# Substitutions in a minibinder against the aspartate carbamoyltransferase regulatory chain

The target is the regulatory chain of aspartate carbamoyltransferase from Methanopyrus, and the binder is a 63-residue miniprotein. All structures and binding effects described here come from computation, and none has been measured.

Target sequence: MIVALKVKRIEMGTVLDHLPPGTAPQIMRILDIDPTETTLLVAINVESSKMGRKDILKIEGKILSEEEANKVALVAPNATVNIVRDYSVAEKFQVKPPERVEGFLRCPNPNCITNDEREPVDTVFVRESKKPLEYRCRYCERTVREDQIRELIRPS

Starting design: MKHKLKHILVLITSKGDGWHVIVKTGDGEPRPVFFPSFAAVLKFIEDVQKIVEEAEAEELEDD

Predicted structure:
């Protein structure tokens, strides 16, 4: 039991490193992980030479695709993805913010067609800037900034 | 000199009809907690992170 809580090496899975503090629960919602098929380890408030403090998410039993991992960039744009195979890091890369995000974010403009109560059209956001991270709604042209994005991710 | 908040480890495992969560603060004893749903697990983690966030803010105010 106690040994299981030390940063146990996993045979196969994904480690998301360099997550901003407080982001792990939202990242778990972003990733469509079947939690009955995986074991999750969340490390909260870890010391980081790169960013002062960080969160880390270990997903045992699932290898994220690059597309899945890049959704993480909406919340954690500087995150590092470690793909683990045979108890070792097989691949390592930084997430990239998607150029286009469909259906994943809510538009903050209450007058946007995507917020029509009867049958809302799915949102489409296009990346306006990488640094700072900004997206523009394709329907109403509202721009959203990095600090707003976390609140706009749709529950799912 | 430096007062650093301890890290928190949360191990989440599905078992039976619920969720077994083991929480460890720094070098402290692991503590088991049971949740009937994954949504409850996520809320618990959010609450833990709020506590950490508030503690970090208090450290900044003291200086």
């Amino acid at each position: 039991m106690i040994v299981a809580l030390k940063v146990k090496r996993i045979e196969m899975g994904t480690v998301l490193d360099h997550l901003p503090p407080g982001t792990a629960p939202q990242i778990m919602r972003i990733l469509d992980i079947d939690p009955t098929e995986t074991t999750l380890l969340v490390a909260i408030n870890v010391e980081s030479s790169k960013m002062g403090r960080k969160d880390i998410l270990k997903i045992e039993g699932k290898i994220l695709s690059e597309e899945e991992a890049n959704k993480v960039a909406l919340v954690a744009p500087n995150a590092t993805v470690n793909i683990v195979r045979d108890y070792s890091v097989a691949e390592k890369f930084q997430v990239k913010p998607p150029e286009r995000v469909e259906g994943f974010l809510r538009c903050p403009n209450p007058n946007c067609i995507t917020n029509d109560e009867r049958e809302p059209v799915d949102t489409v956001f296009v990346r306006e800037s990488k640094k700072p991270l900004e997206y523009r709604c394709r329907y109403c042209e509202r721009t959203v900034r990095e600090d707003q994005i976390r609140e706009l991710i749709r529950p799912s | 000199m430096k007062h650093k908040l301890k890290h928190i480890l949360v191990l989440i495992t599905s078992k039976g009809d619920g969720w077994h969560v083991i929480v460890k603060t720094g070098d402290g004893e692991p503590r088991p907690v049971f949740f009937p749903s994954f949504a409850a697990v996520l809320k618990f983690i959010e609450d833990v992170q709020k506590i950490v966030e508030e503690a970090e803010a208090e450290e900044l105010e003291d200086d």

The starting design lays its first strand alongside a target strand. Binder I8, V10 and I12 form backbone hydrogen bonds with target I44, V42 and L40, respectively, while binder L9 and L11 rest on target A43 and L41. From the binder's second strand, W19 reaches a target loop at P35, and I22 and K24 meet target L5.

The binder's helix covers the neighboring surface. Its F38 lies on target L40, and its L42, I45 and E46 sit against the target helix that carries P25, M28 and R29. Polar links include a salt bridge from binder E46 to target R29 and hydrogen bonds from binder Q49 and E56 to target D55 and N45, respectively.

Each mutant is made from the running best, which at first is the starting design. Substitutions always refer to binder residues.

## The strand pairing and the target's P35 loop

The first mutant carries V10→L, in the binder's first strand. Judged against the running best, its predicted hold on the target is neither firmer nor looser. Leucine keeps the backbone hydrogen bonding to target V42, and its longer side chain now touches both V42 and I44. Elsewhere, binder L11 and I22 lose contact with target L5, so the gains and losses may offset each other. V10 stays.

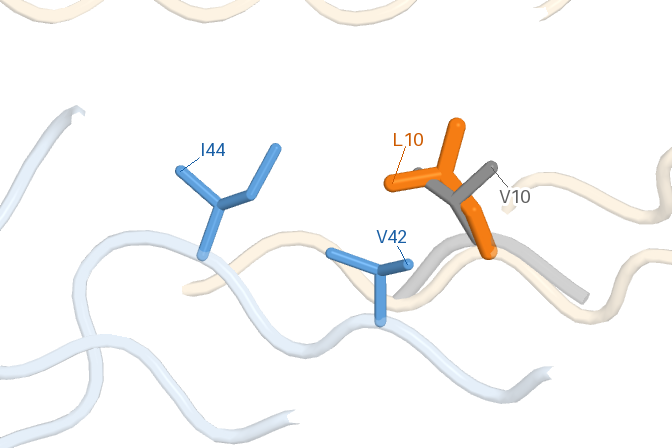
V10→L beside target V42 and I44, with the old side chain in gray, the new one in orange and target residues in blue. Throughout, dashed lines are the polar contacts of just the one model drawn; only those that persist from model to model count as bonds in the text.

Next is W19→F, in the second strand. There is reason from the model to expect that it makes binding to the target stronger. Both tryptophan and phenylalanine lie against target P35, and a proline ring is a good nonpolar partner for an aromatic face. Since the partner is unchanged, the contacts do not explain the gain, although the smaller ring may fit more easily beside the loop. W19→F is carried forward into a new running best.

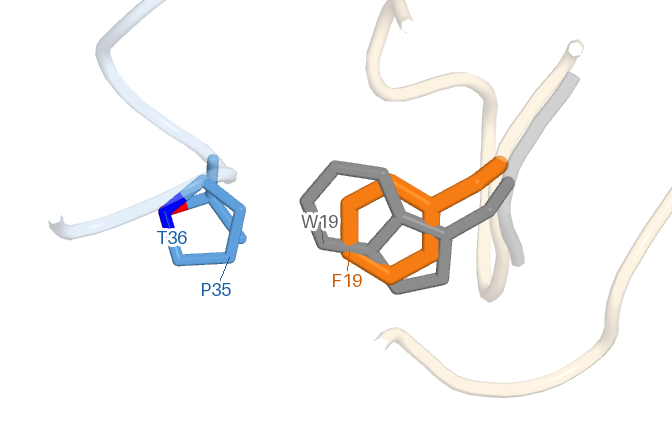
W19→F with target P35 and T36.

V10→L returns, this time with F19 present. Relative to the running best, it seems in the prediction to leave complex formation unaffected. Leucine again retains the backbone pairing and adds side-chain contact with target V42 and I44, now with no losses elsewhere. That weakens the idea of a trade-off in the earlier mutant and suggests that the extra packing is simply worth little here. Valine, which is well suited to strands, is kept.

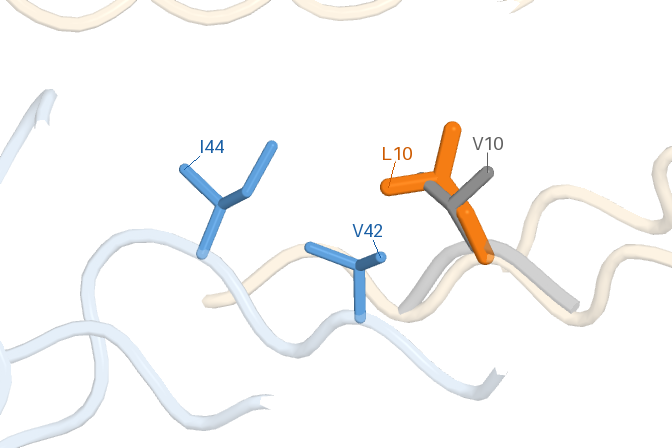
V10→L in the F19 background, with target V42 and I44.

## The face of the binder helix

F38→V replaces an aromatic ring near the start of the binder helix with a short, branched side chain. On this prediction, it would make binding much weaker. In the running best, F38 touches both target P35 and L40, bridging the loop and the strand. Valine still meets P35 but no longer reaches L40.

The surroundings change too: binder L42 loses its contact with target R29, while binder F19 picks up target T36 and binder V52 picks up target I44. These additions do not make up the loss. A likely reading is that valine leaves a hydrophobic space underfilled, and its modest preference for helices may add to the cost. F38 is retained.

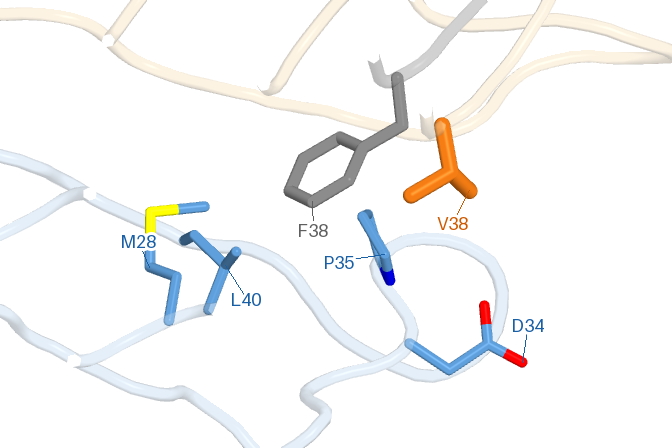
F38→V with target M28, D34, P35 and L40.

Two turns along the helix, I45→A may render the binder far less potent at binding the target than the running best, according to the model. Isoleucine rests on target P25, and alanine does too, so the identity of the partner does not account for the drop. Alanine has only a methyl group, however, and probably buries much less nonpolar surface between the two proteins. A contact can survive even when most of the side chain making it is gone. I45 stays.

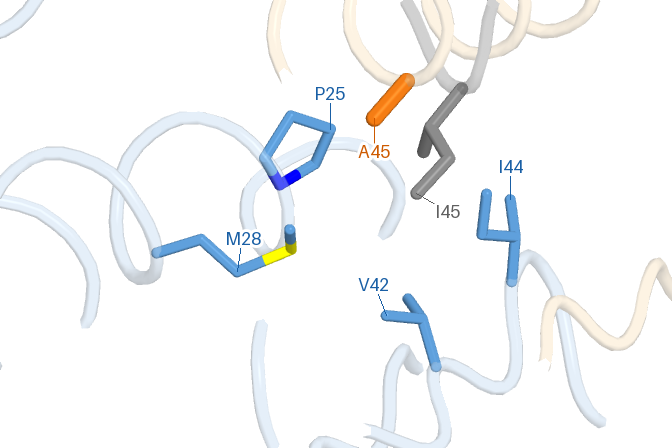
I45→A with target P25, M28, V42 and I44.

E53→Q removes a negative charge farther down the helix. Compared with the running best, this mutant's computed grip on the target is no tighter and no looser. The glutamate only grazes target G22, and the glutamine has no consistent partner on the target. With so little interaction to begin with, the charge appears to matter little, and the substitution is not kept.

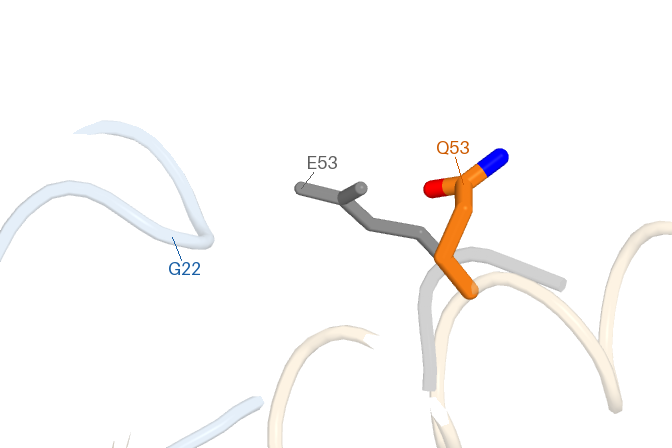
E53→Q near target G22.

For I45→V, the expectation is that binding to the target becomes neither stronger nor weaker. Valine is one carbon shorter than isoleucine, but it keeps the branched shape and the contact with target P25. Set beside the alanine mutant, this suggests that the position needs some hydrophobic bulk and that valine already supplies enough. The running best keeps I45.

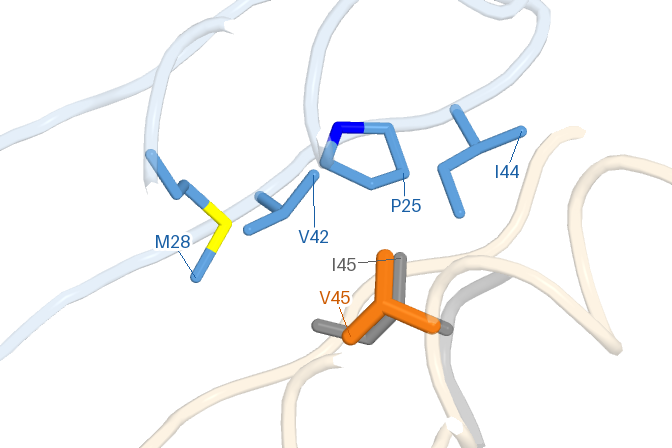
I45→V with target P25, M28, V42 and I44.

F38→Y adds a hydroxyl to the ring and, relative to the running best, is predicted to leave complex formation about as favorable as before. Tyrosine preserves the contacts with target P35 and L40 and extends to target M28, which binder I45 now touches as well. The site evidently has room for the hydroxyl, but the added contacts bring no clear benefit. The ring shared by both residues is probably what counts, and F38 remains.

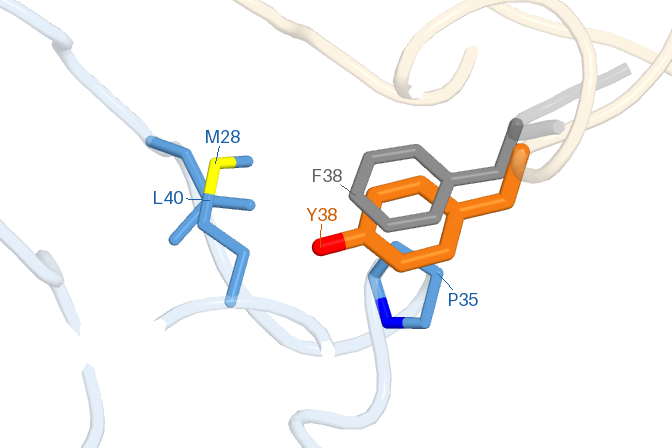
F38→Y with target M28, P35 and L40.

## The end of the first strand

S14→G removes the side chain near the end of the binder's first strand. By this calculation, it would weaken binding. Serine sits against target T36, whereas glycine loses that contact and only brushes target P35. Glycine also makes a backbone more flexible, which could loosen the strand just beyond its pairing with the target. Either effect could contribute, and the substitution is dropped.

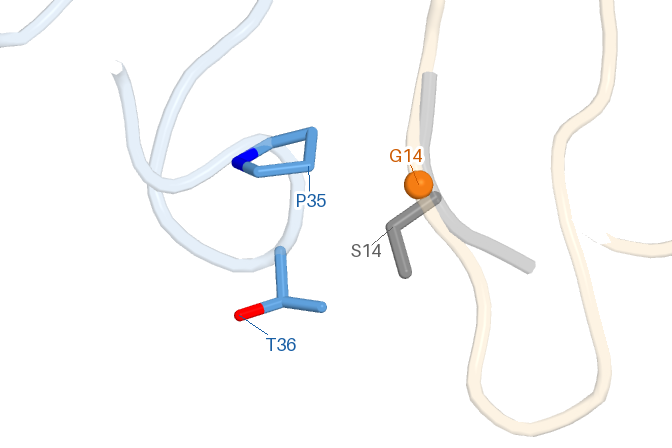
S14→G with target P35 and T36.

Next door, T13→K may leave the binder as potent at binding the target as the running best, going by the prediction. Threonine and lysine both lie against target T39, the lysine presumably using the hydrocarbon part of its side chain. Its positive charge forms no new salt bridge, and elsewhere binder P30 loses contact with target L5. The position seems to accept quite different side chains, and T13 stays.

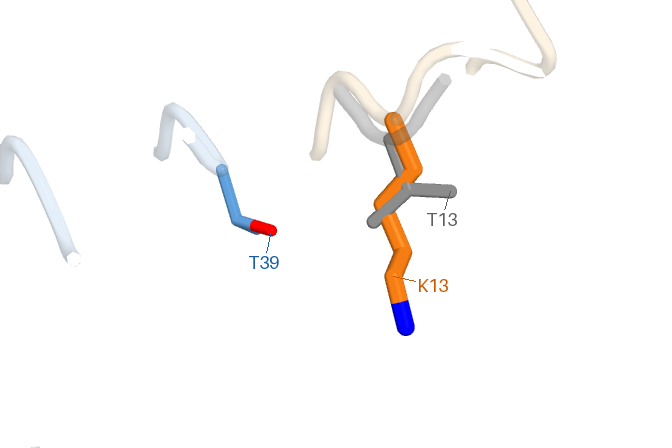
T13→K beside target T39.

## Along the helix

F38→L puts a sizable aliphatic side chain in place of the ring. Against the running best, the mutant's modelled hold on the target is looser. Where phenylalanine sits on target P35 and L40, leucine makes only glancing contact with M28 and P35 and loses L40.

Leucine is hydrophobic and comfortable in helices, so those properties alone seem insufficient. Phenylalanine and tyrosine both reach target L40 and fare alike, while leucine and the smaller valine both miss it and fare worse, valine by a large margin. The series points to a need for the length and flat surface of an aromatic ring. F38 is kept.

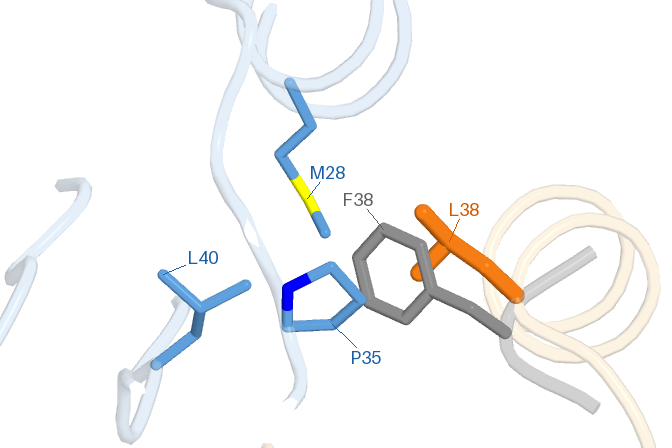
F38→L with target M28, P35 and L40.

With V52→Y, later in the helix, the model gives reason to expect binding that is neither stronger nor weaker. Tyrosine rests on target N45, as valine does, and finds no additional partner, while binder P30 again loses target L5. Asparagine is polar and probably offers a large ring little nonpolar surface to bury. The substitution is not carried forward.

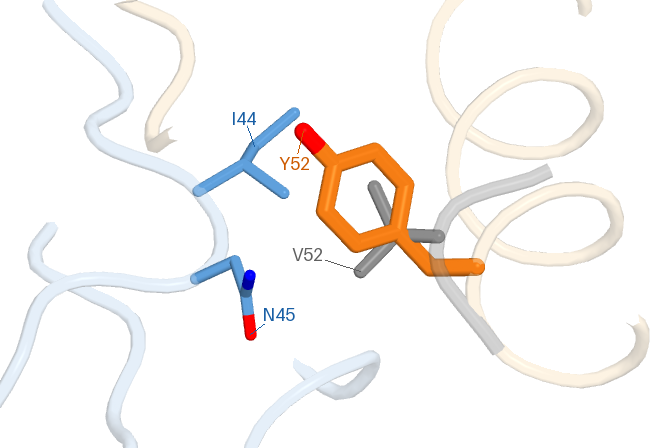
V52→Y with target I44 and N45.

E46→R reverses a charge facing the target helix. Relative to the running best, it appears neither to favor nor to disfavor the computed complex. The salt bridge to target R29 disappears, but arginine keeps the contact with target P25. Salt bridges exposed to water often contribute little, and a flexible arginine can turn its charge away from another arginine, which may explain the tolerance. E46 stays.

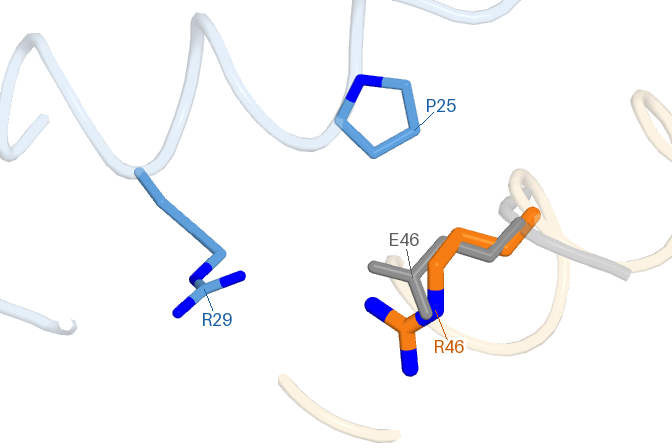
E46→R with target P25 and R29.

## The N-terminal loop and the binder sheet

L5→I falls in the loop before the binder's first strand. On this prediction, binding would be no different. Binder L5 makes a backbone hydrogen bond to target R53, and with isoleucine the backbone bonds to target N45 instead. The loop seems able to trade one polar partner for another, with little dependence on which of these side chains it carries. Leucine is retained.

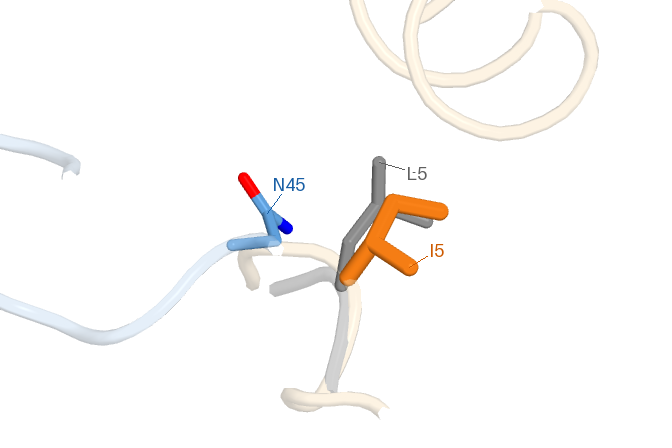
Binder L5→I near target N45.

S14→Y places an aromatic ring near the end of the first strand. The prediction is that it may make the binder more potent at binding the target than the running best. Tyrosine touches target T36, as serine does, so no new partner explains the gain. Plausibly, the ring covers more of the threonine and its loop, and tyrosine also suits a strand backbone. Either idea fits the poorer result with glycine. S14→Y is carried forward and joins F19 in the running best.

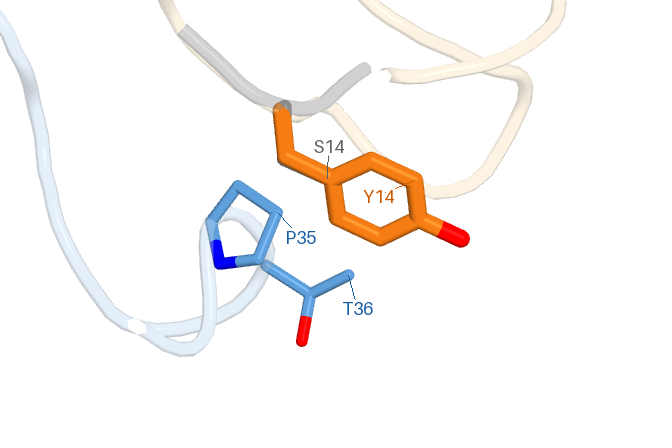
S14→Y with target P35 and T36.

Y14→F removes the hydroxyl from that ring. Judged against the updated running best, the mutant is predicted to hold the target about as firmly. Phenylalanine keeps the contact with target T36. Elsewhere, binder K4 gains a contact with target E47, and binder I22 and P30 lose target L5. The similar outcome suggests that the benefit at position 14 comes from the ring, with the hydroxyl dispensable. Y14 stays.

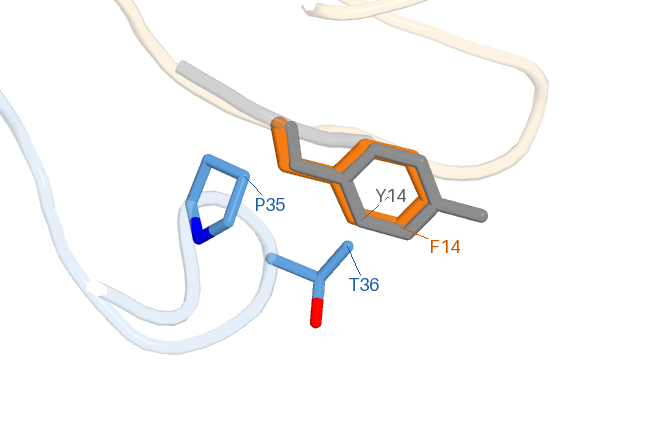
Y14→F with target P35 and T36.

I22→S puts a small polar residue in the second strand, and it is expected to make binding neither stronger nor weaker. Isoleucine touches target L5, whereas serine has no lasting contact with the target. Binder L11 and P30 also lose target L5. Contacts with this residue near the target's N-terminus have disappeared in several mutants without a clear penalty, so it probably contributes little. I22 is retained.

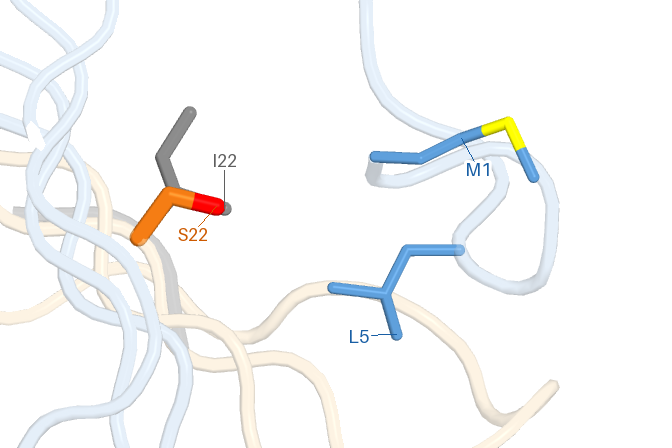
I22→S with target M1 and L5.

## The resulting design

The best design overall carries W19→F and S14→Y and is predicted to bind more strongly than the starting design. Both substitutions face the target loop at P35 and T36, and the original strand pairing is preserved.

Final design: MKHKLKHILVLITYKGDGFHVIVKTGDGEPRPVFFPSFAAVLKFIEDVQKIVEEAEAEELEDD

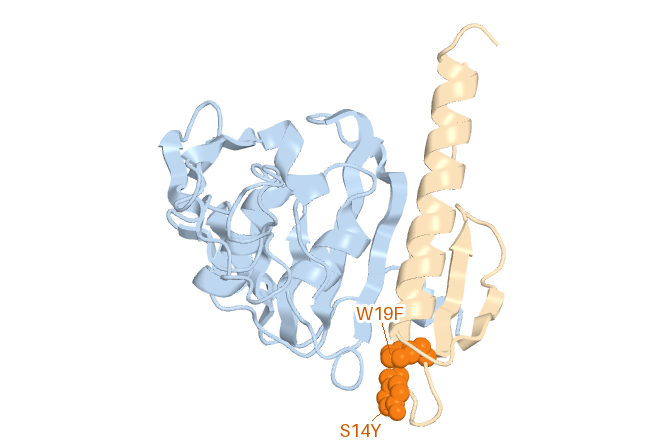
The final complex, with the target in pale blue, the binder in pale orange and the side chains changed from the start, Y14 and F19, as orange spheres.

## What this target wants from a binder

The modelled interface rests on a strand pairing and an adjoining hydrophobic surface. Binder positions 8, 10 and 12 pair with target I44, V42 and L40 through the backbone, although no mutant tests the cost of breaking that pairing.

Around the target's P35 loop, the predictions favor aromatic side chains: tyrosine or phenylalanine at binder position 14 against T36, phenylalanine over tryptophan at 19 against P35, and phenylalanine or tyrosine at 38 to span P35 and L40. At binder position 45, they favor a branched hydrophobic residue, isoleucine or valine, over target P25.

The predictions argue most strongly against valine at 38 and alanine at 45, and also against leucine at 38 and glycine at 14. Binder positions 5, 10, 13, 22, 46, 52 and 53 tolerate the substitutions tried without gaining from them. For this target, the predictions favor filling the space around P25, P35, T36 and L40 with well-fitting side chains, and show little response to the charge changes tried at the edges.